# Shaping a minibinder for a SnoaL-like domain

The target is a SnoaL-like domain-containing protein from Planobispora.

Target sequence: MQEHPNVAMLRDGFTAFAKGDLDHIRDVLFADGIVWHFPGRNPLSGDYQGKDQVIRLFHRLFEETDGTFSAEPYEIMASDDYATALVRLRGERNGRSLDATGVNVFRQVGGKTVEVWVYSGDQYTVDEFWA

Starting binder sequence: SEEEKREEYAKIAKELVKILKSYIESGDKTPKEIRRVAYRLLDVLYDLGEYIGDEEFYNELKPAVKELLEEIEKKSQ

Folding the sequences together gives this model.
């Protein structure tokens, strides 16, 4: 009957992200010491340490795209300690359009996200979009 | 360090194998769902294998990935 708790938590987080409710993500879903690994060779690339840095990254994703950025999961899967989302990424920026897919891997401890790795199916296209 | 990054990626790869295995073994996925999800995750696993290095991927991950590939093809028919 019930989906895995980590699937439910990721679904909650992606729903909140789609609404721009970043406070919910920050206060309910993220561990204080969360690390978010944003890959590639673009101005956003790097490791973000702590809730405030990750939420600032999320604000920047919306700001840089004039609110058009979206990350919509089409599959969410979980084991006991990890969850994985297959995500469609879209946005408009500086006359460019993004429509790509990626994989986000979440490490879950005690009902909180402690670490996230982002993988892109086409990192070159993603890097050009954010350049 | 590079060694710390390799160890981290190896751990992620092992967990992705567990997740993919659980997804396939749940018994409630259509062949179409299995093909779409499983091959995407396998692409990530092969990419991680190239970063981790052939020795570790070969010794610990490759046999498990090969078994998963066989199961995926069987269930995705």
């Amino acid at each position: 009957m019930q989906e895995h708790p980590n699937v439910a938590m990721l679904r909650d987080g992606f729903t909140a992200f789609a609404k721009g409710d970043l406070d919910h993500i920050r206060d309910v879903l993220f561990a204080d010491g969360i690390v978010w690994h944003f890959p590639g060779r673009n101005p956003l690339s790097g490791d973000y340490q702590g809730k405030d840095q990750v939420i600032r990254l999320f604000h920047r994703l919306f700001e840089e795209t004039d609110g058009t950025f979206s990350a919509e999961p089409y599959e969410i899967m979980a084991s006991d300690d990890y969850a994985t989302a297959l995500v469609r990424l879209r946005g408009e920026r500086n006359g460019r359009s993004l429509d790509a897919t990626g994989v986000n891997v979440f490490r879950q401890v005690g009902g909180k996200t402690v670490e996230v790795w982002v993988y892109s199916g086409d990192q070159y296209t993603v890097d050009e979009f954010w350049a | 360090s590079e060694e710390e990054k390799r160890e981290e990626y190896a751990k992620i790869a092992k967990e992705l194998v567990k997740i993919l295995k659980s997804y396939i073994e749940s018994g409630d996925k259509t062949p179409k769902e299995i093909r779409r999800v499983a091959y995407r995750l396998l692409d990530v696993l092969y990419d991680l294998g190239e970063y981790i290095g052939d020795e570790e991927f070969y010794n610990e991950l490759k046999p498990a990935v090969k078994e998963l590939l066989e199961e995926i093809e069987k269930k995705s028919q």

All structures and binding outcomes here are computed predictions, not assay measurements.

## Helices 1 and 2 against the target's strands

Problem: A mutant changes V to Y at position 37 and L to M at position 41. Both original helix 2 residues touch target M77, and V37 also meets target E75 and L86. Is it predicted to bind more strongly or weakly than the starting design?

Solution: More weakly, with no reliable predicted placement. Tyrosine may be too bulky here, though either substitution could be responsible. The starting design remains the current lead.

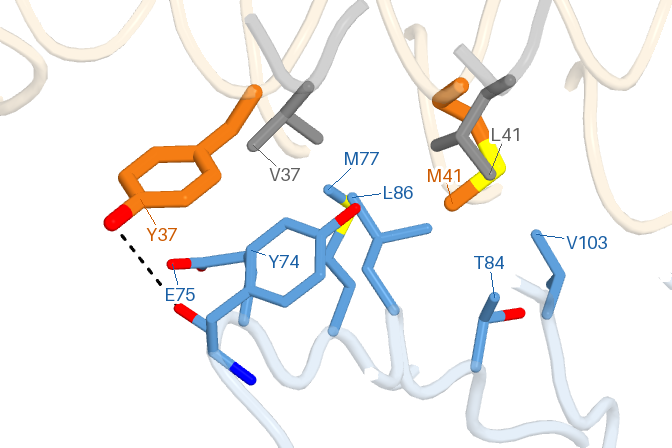
V to Y at position 37 and L to M at position 41 near target E75, M77 and L86, with old side chains gray, new ones orange and target residues blue. The close-ups each come from a single predicted structure, whose polar contacts are dashed; the text counts only contacts that most of the models share.

Problem: Binder E8, in helix 1, rests on and hydrogen-bonds to target W117, near the like-charged target E115. With E to M at position 8, which way does predicted binding move?

Solution: Neither way, so the lead stands. M8 touches target H37 and W117, while binder R40 loses target V103. Relief from repulsion may offset the lost hydrogen bond.

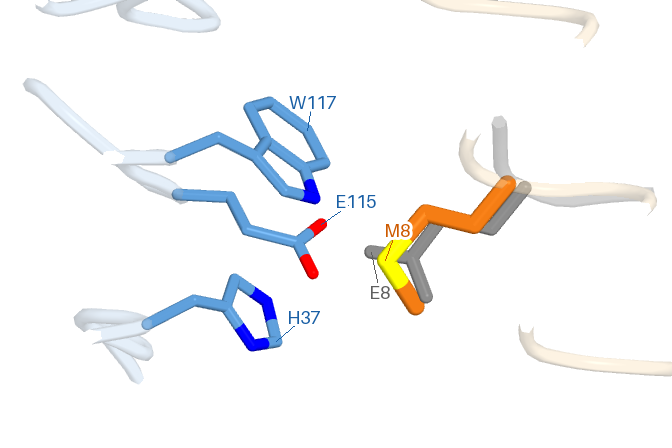
E to M at position 8, beside target H37, E115 and W117.

Problem: Take Y to W at position 9, I to V at position 19 and R to Q at position 36. Y9 grazes target W117 and Y119; I19 covers target M77, A78, S79 and Y82; R36 touches target Y74 and forms a salt bridge with target E75. Would this mutant improve on the current lead?

Solution: No, it is a predicted setback, with an uncertain position on the target. Shortening residue 19 and removing the salt bridge could both contribute.

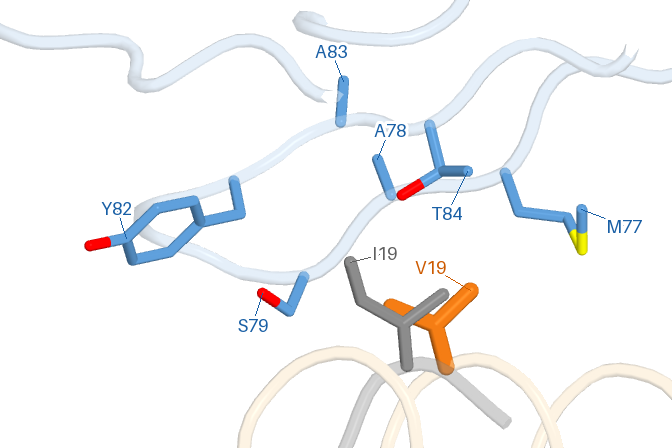
I to V at position 19, near target M77, A78, S79 and Y82.

Problem: Binder L48, in helix 2, leans on target Y119. What is the call on L to V at position 48: keep, cut or indifferent?

Solution: Indifferent; predicted binding is flat and L48 stays. Valine still reaches target Y119, suggesting that a shorter hydrophobic group suffices.

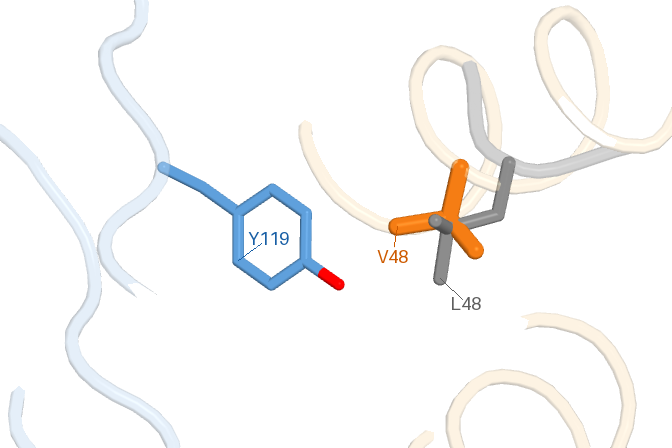
L to V at position 48, beside target Y119.

Problem: A mutant carries Y to L at position 9, E to M at position 15 and R to S at position 36. Y9 brushes target W117 and Y119, E15 touches target Y82, and R36 meets target Y74 and E75. Is it expected to be a stronger or weaker binder than the current lead?

Solution: Weaker, and without a dependable binding mode, so it is dropped. Serine cannot reproduce arginine's salt bridge, but the other substitutions may share the blame.

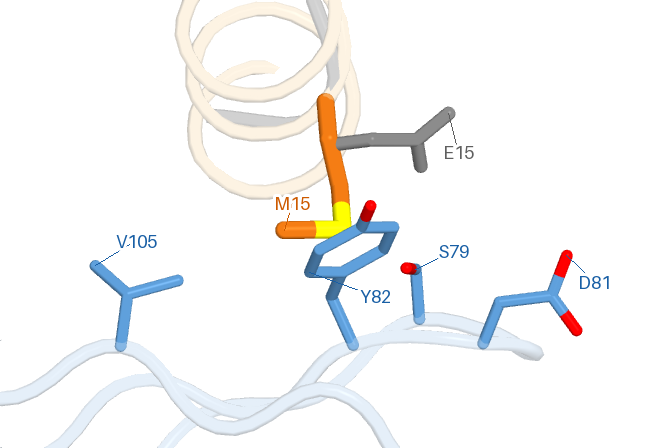
E to M at position 15, overlaid on the earlier design's pose near target S79 and Y82.

Problem: Consider I to M at position 12, I to Y at position 19 and L to M at position 41. I12 rests on target W117, I19 on target M77 through S79 and Y82, and L41 on target M77. In which direction does predicted binding shift?

Solution: Downward, with no convincing complex, and the lead is unchanged. Tyrosine may crowd the target's strand and loop, while flexible methionines may fit less snugly than branched residues.

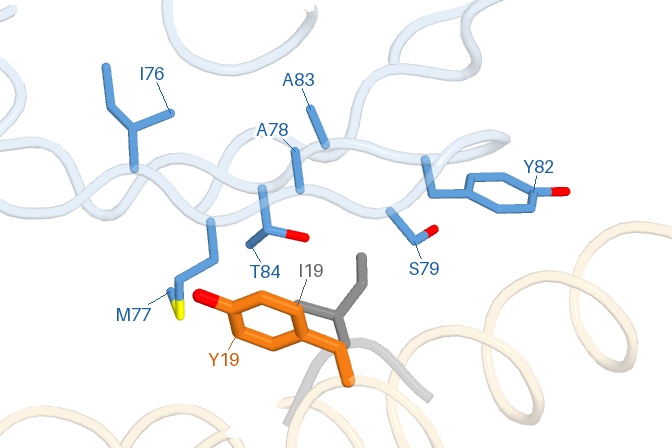
I to Y at position 19, near target M77, A78, S79 and Y82.

## Position 40 and the surrounding helix faces

Problem: Binder R40, in helix 2, lies across target L86 and V103 and hydrogen-bonds to target T101. Would R to A at position 40 give a better binder?

Solution: Yes, a predicted improvement, and it becomes the current lead. A40 touches only target L86. A long, charged side chain beside this hydrophobic patch probably costs more than its hydrogen bond returns.

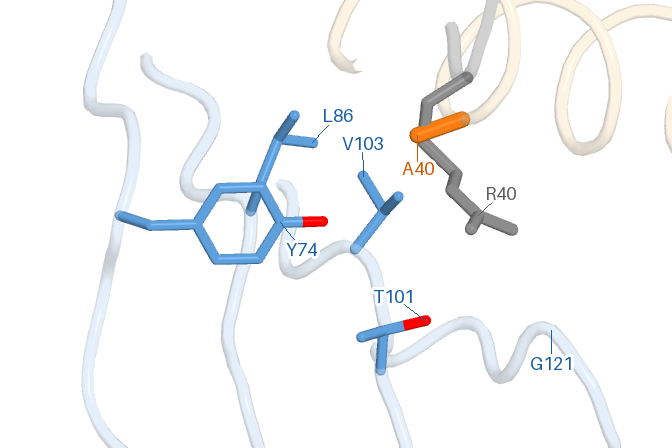
R to A at position 40, near target L86, T101 and V103.

Problem: A mutant has Y to L at position 9, I to L at position 19 and R to F at position 36. Y9 skims target W117 and Y119, I19 touches target M77 through S79, and R36 meets target Y74 and E75. Keep, cut or indifferent?

Solution: Cut; predicted binding worsens and the placement is unreliable. Phenylalanine cannot pair with target E75, although its effect is not isolated.

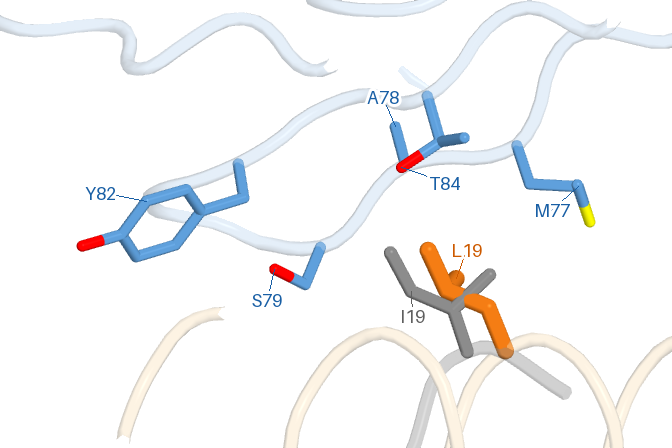
I to L at position 19, near target M77, A78 and S79.

Problem: Take E to A at position 15, I to L at position 19 and L to A at position 41. E15 hydrogen-bonds to target S79 and touches target Y82, I19 covers target M77 through S79, and L41 meets target M77 and V103. Stronger or weaker than the current lead?

Solution: Much weaker by prediction, with no trustworthy arrangement, so it is discarded. Alanine at 41 plausibly leaves a hole in the hydrophobic center.

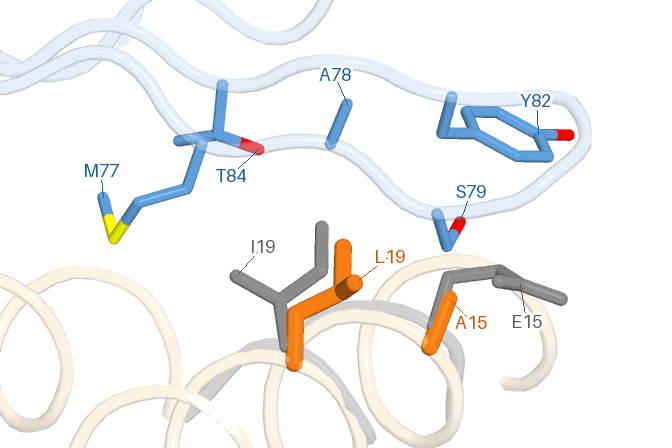
I to L at position 19 and E to A at position 15, overlaid on the earlier design's pose near target M77, S79 and Y82.

Problem: A mutant combines Y to I at position 9, K to L at position 11 and V to L at position 44. Y9 lightly touches target W117 and Y119, K11 grazes target Y82, and V44 sits against target V103 and Y119. Which way does computed binding go?

Solution: Sharply downward, with no clear docking position; the lead stands. Leucine may overfill valine's space, or losing Y9 may unsettle the binder's fold.

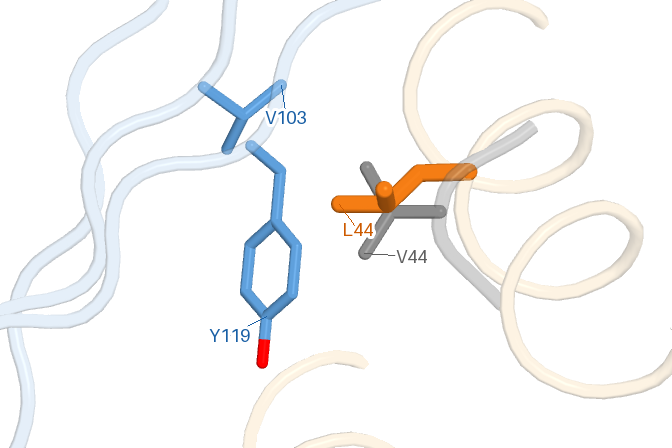
V to L at position 44, beside target V103 and Y119.

Problem: Consider K to R at position 11, Y to F at position 23 and V to I at position 44. K11 brushes target Y82, Y23 hydrogen-bonds to target E75 and touches target M77, and V44 meets target V103 and Y119. Would this mutant be an upgrade?

Solution: No, a large predicted setback, and its placement is doubtful. These conservative substitutions remove a hydrogen-bonding hydroxyl and enlarge residue 44, either of which might matter.

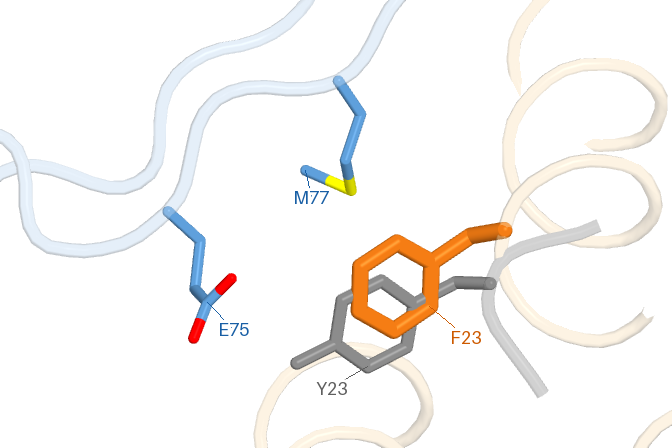
Y to F at position 23, beside target E75 and M77.

## Helix 1 and the L86 patch

Problem: A mutant has E to T at position 8 and E to A at position 15. E8 touches target W117 near target E115, while E15 hydrogen-bonds to target S79 and rests on target Y82. Keep, cut or indifferent?

Solution: Keep; predicted binding improves, making this the current lead. T8 and A15 retain the contacts with those aromatic rings. Small, neutral residues may suit this acidic target, though removing the charge at 8 with methionine gave no gain.

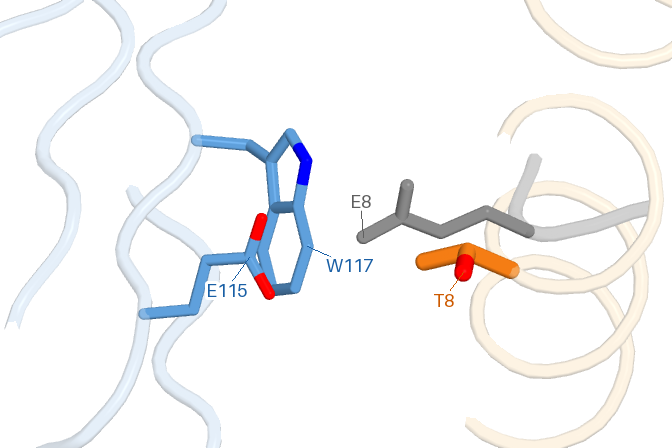
E to T at position 8, beside target E115 and W117.

Problem: Take I to L at position 19 and D to S at position 47. I19 touches target M77, A78, S79 and T84, and D47 grazes target Y119. Is the mutant predicted to be stronger or weaker?

Solution: Weaker, so the lead stays. L19 keeps only target M77 and A78, and S47 has no lasting contact. Binder L16 gains target V105, but binder K18 loses a salt bridge to target D80. These losses may explain the decline, without showing which substitution causes it.

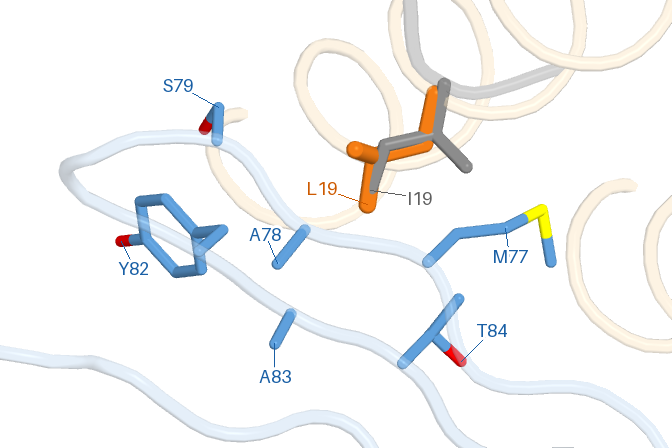
I to L at position 19, near target M77, A78, S79 and T84.

Problem: Binder A40 touches target L86. With A to L at position 40, in which direction does predicted binding change?

Solution: Steeply downward, so A40 stays. L40 reaches target L86 and V103, while binder I19 gains target A83 and binder L41 gains target L86. The added contacts do not explain the drop. Perhaps a branched, nonpolar group fits poorly beside the hydroxyls of target Y74 and T101.

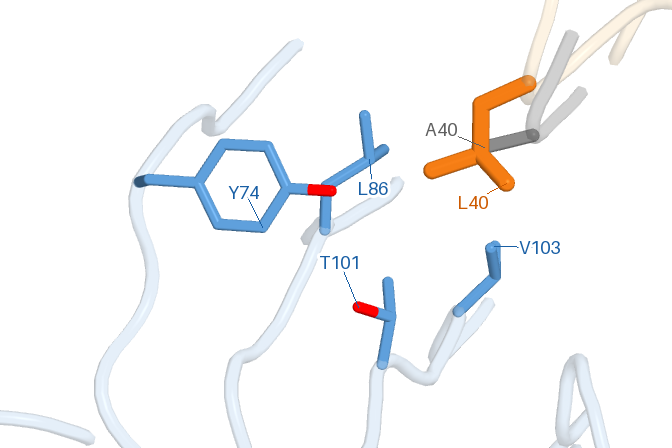
A to L at position 40, among target Y74, L86, T101 and V103.

Problem: A mutant carries I to L at position 19, A to Q at position 40 and L to E at position 69. I19 covers target M77 through S79 and T84, A40 touches target L86, and L69, in helix 3, has no stable target contact. Would it improve on the current lead?

Solution: Yes, by prediction, and it takes over. Q40 touches target L86 and V103 and hydrogen-bonds to target Y74, T101 and the G102 backbone. L19 meets target M77, A78 and A83, and E69 stays clear. Binder L16 and L41 gain contacts, while binder K18, Y23 and V37 lose some. Glutamine's neutral, polar tip may suit the site, but no substitution can be credited alone.

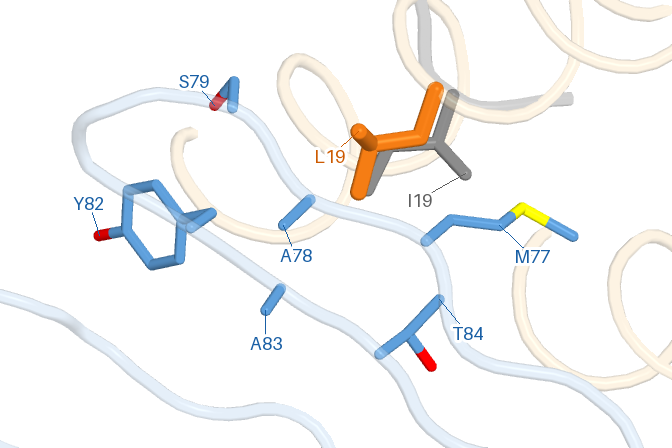
I to L at position 19, near target M77, A78 and A83.

## The Y74 and E75 edge

Problem: Consider K to R at position 14, S to D at position 22 and V to A at position 37. Only V37 contacts the target steadily, at Y74, E75 and L86. Keep, cut or indifferent?

Solution: Keep; computed binding improves and this becomes the current lead. A37 just skims target M77 and L86, while R14 and D22 make no lasting contact. Binder Y23 regains its hydrogen bond to target E75, and binder Q40 loses its bond to the target backbone. A smaller residue 37 may let the helices settle closer, though the other substitutions could contribute.

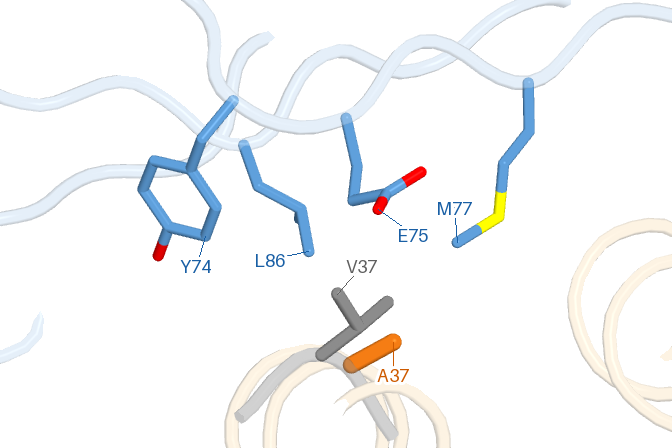
V to A at position 37, near target Y74, E75, M77 and L86.

Problem: A mutant has S to A at position 26 and Q to A at position 40. S26 makes no persistent target contact, and Q40 hydrogen-bonds to target Y74. Is it a stronger or weaker predicted binder?

Solution: Weaker, so it is set aside. A40 touches target L86 without the hydrogen bond, and A26 stays clear. The lost bond may matter, but so may the change at 26.

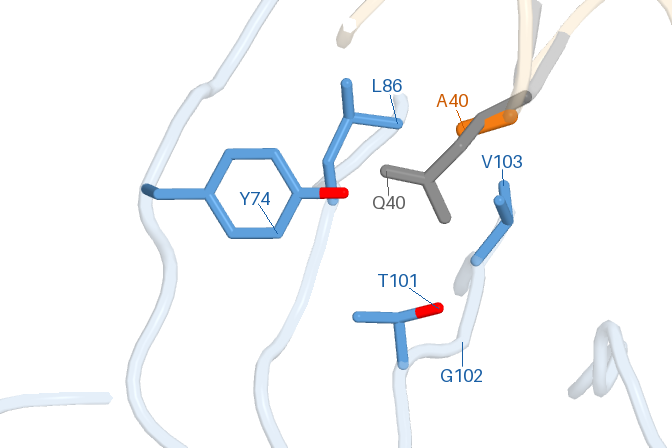
Q to A at position 40, near target Y74 and L86.

Problem: Take Y to L at position 23 and R to H at position 36. Y23 hydrogen-bonds to target E75 and lies against target M77, while R36 rests on target Y74. Which way does modelled binding move?

Solution: Far downward, with no credible placement, and the lead holds. Removing the Y23 hydroxyl again accompanies a large decline, although shortening residue 36 could also hurt.

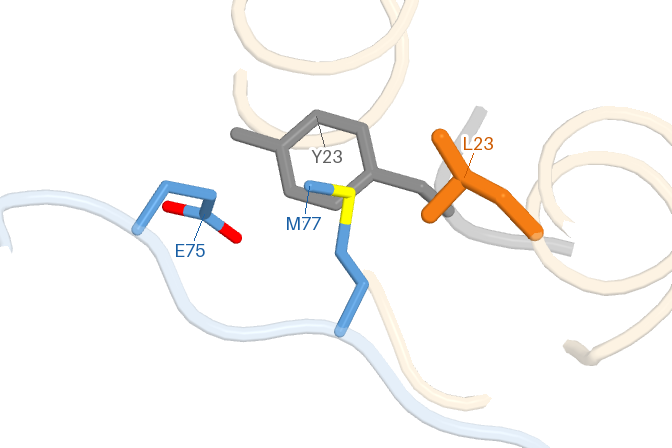
Y to L at position 23, beside target E75 and M77.

Problem: A mutant combines E to R at position 33, Q to A at position 40 and E to K at position 73. E33 sits near the like-charged target E75, Q40 hydrogen-bonds to target Y74, and E73 has no regular target contact. Would switching to it help?

Solution: No, it is a predicted lateral move, and the lead remains. R33 forms a salt bridge with target E75, A40 touches target L86, and K73 stays clear. The new charge pair may compensate for the lost hydrogen bond.

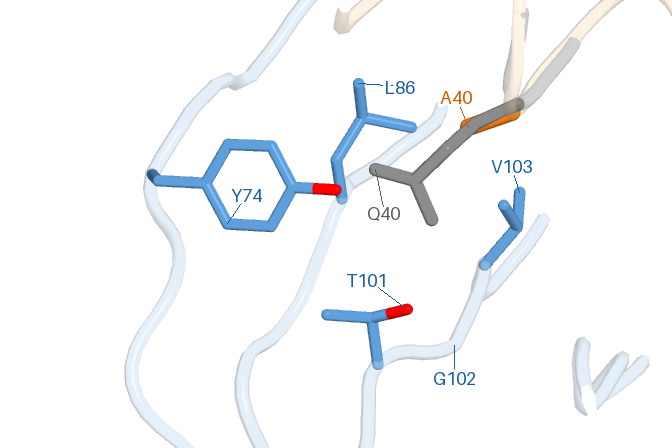
Q to A at position 40, near target Y74 and L86.

## The whole interface

The best design carries T8, R14, A15, L19, D22, A37, Q40 and E69. It is predicted to bind far better than the start, with a confidently modelled interface.

Final binder sequence: SEEEKRETYAKIARALVKLLKDYIESGDKTPKEIRRAAYQLLDVLYDLGEYIGDEEFYNELKPAVKELEEEIEKKSQ

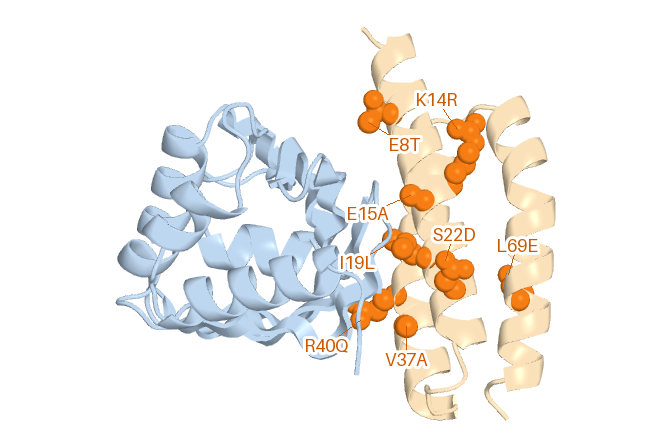
The final complex, with the target pale blue, the binder pale orange and side chains that differ from the start as orange spheres.

The predictions favor a close-fitting hydrophobic center: binder I12, L16, L19, L41 and V44 against target M77, T84, L86, V103, V105 and W117. At the edges, they favor small, neutral residues at binder positions 8 and 15, and leucine or valine at 48 against target Y119. Near target Y74 and E75, the favored binder has Y23 donating a hydrogen bond, arginine at 36, a small residue at 37, and glutamine or alanine at 40.

The clearest thing to avoid is leucine at binder position 40, and arginine there also fares worse than alanine. Replacing binder Y9, Y23, R36 or L41, enlarging V44, or placing tyrosine at 19 or 37 all accompany weaker predicted binding, though only in mutants with several substitutions.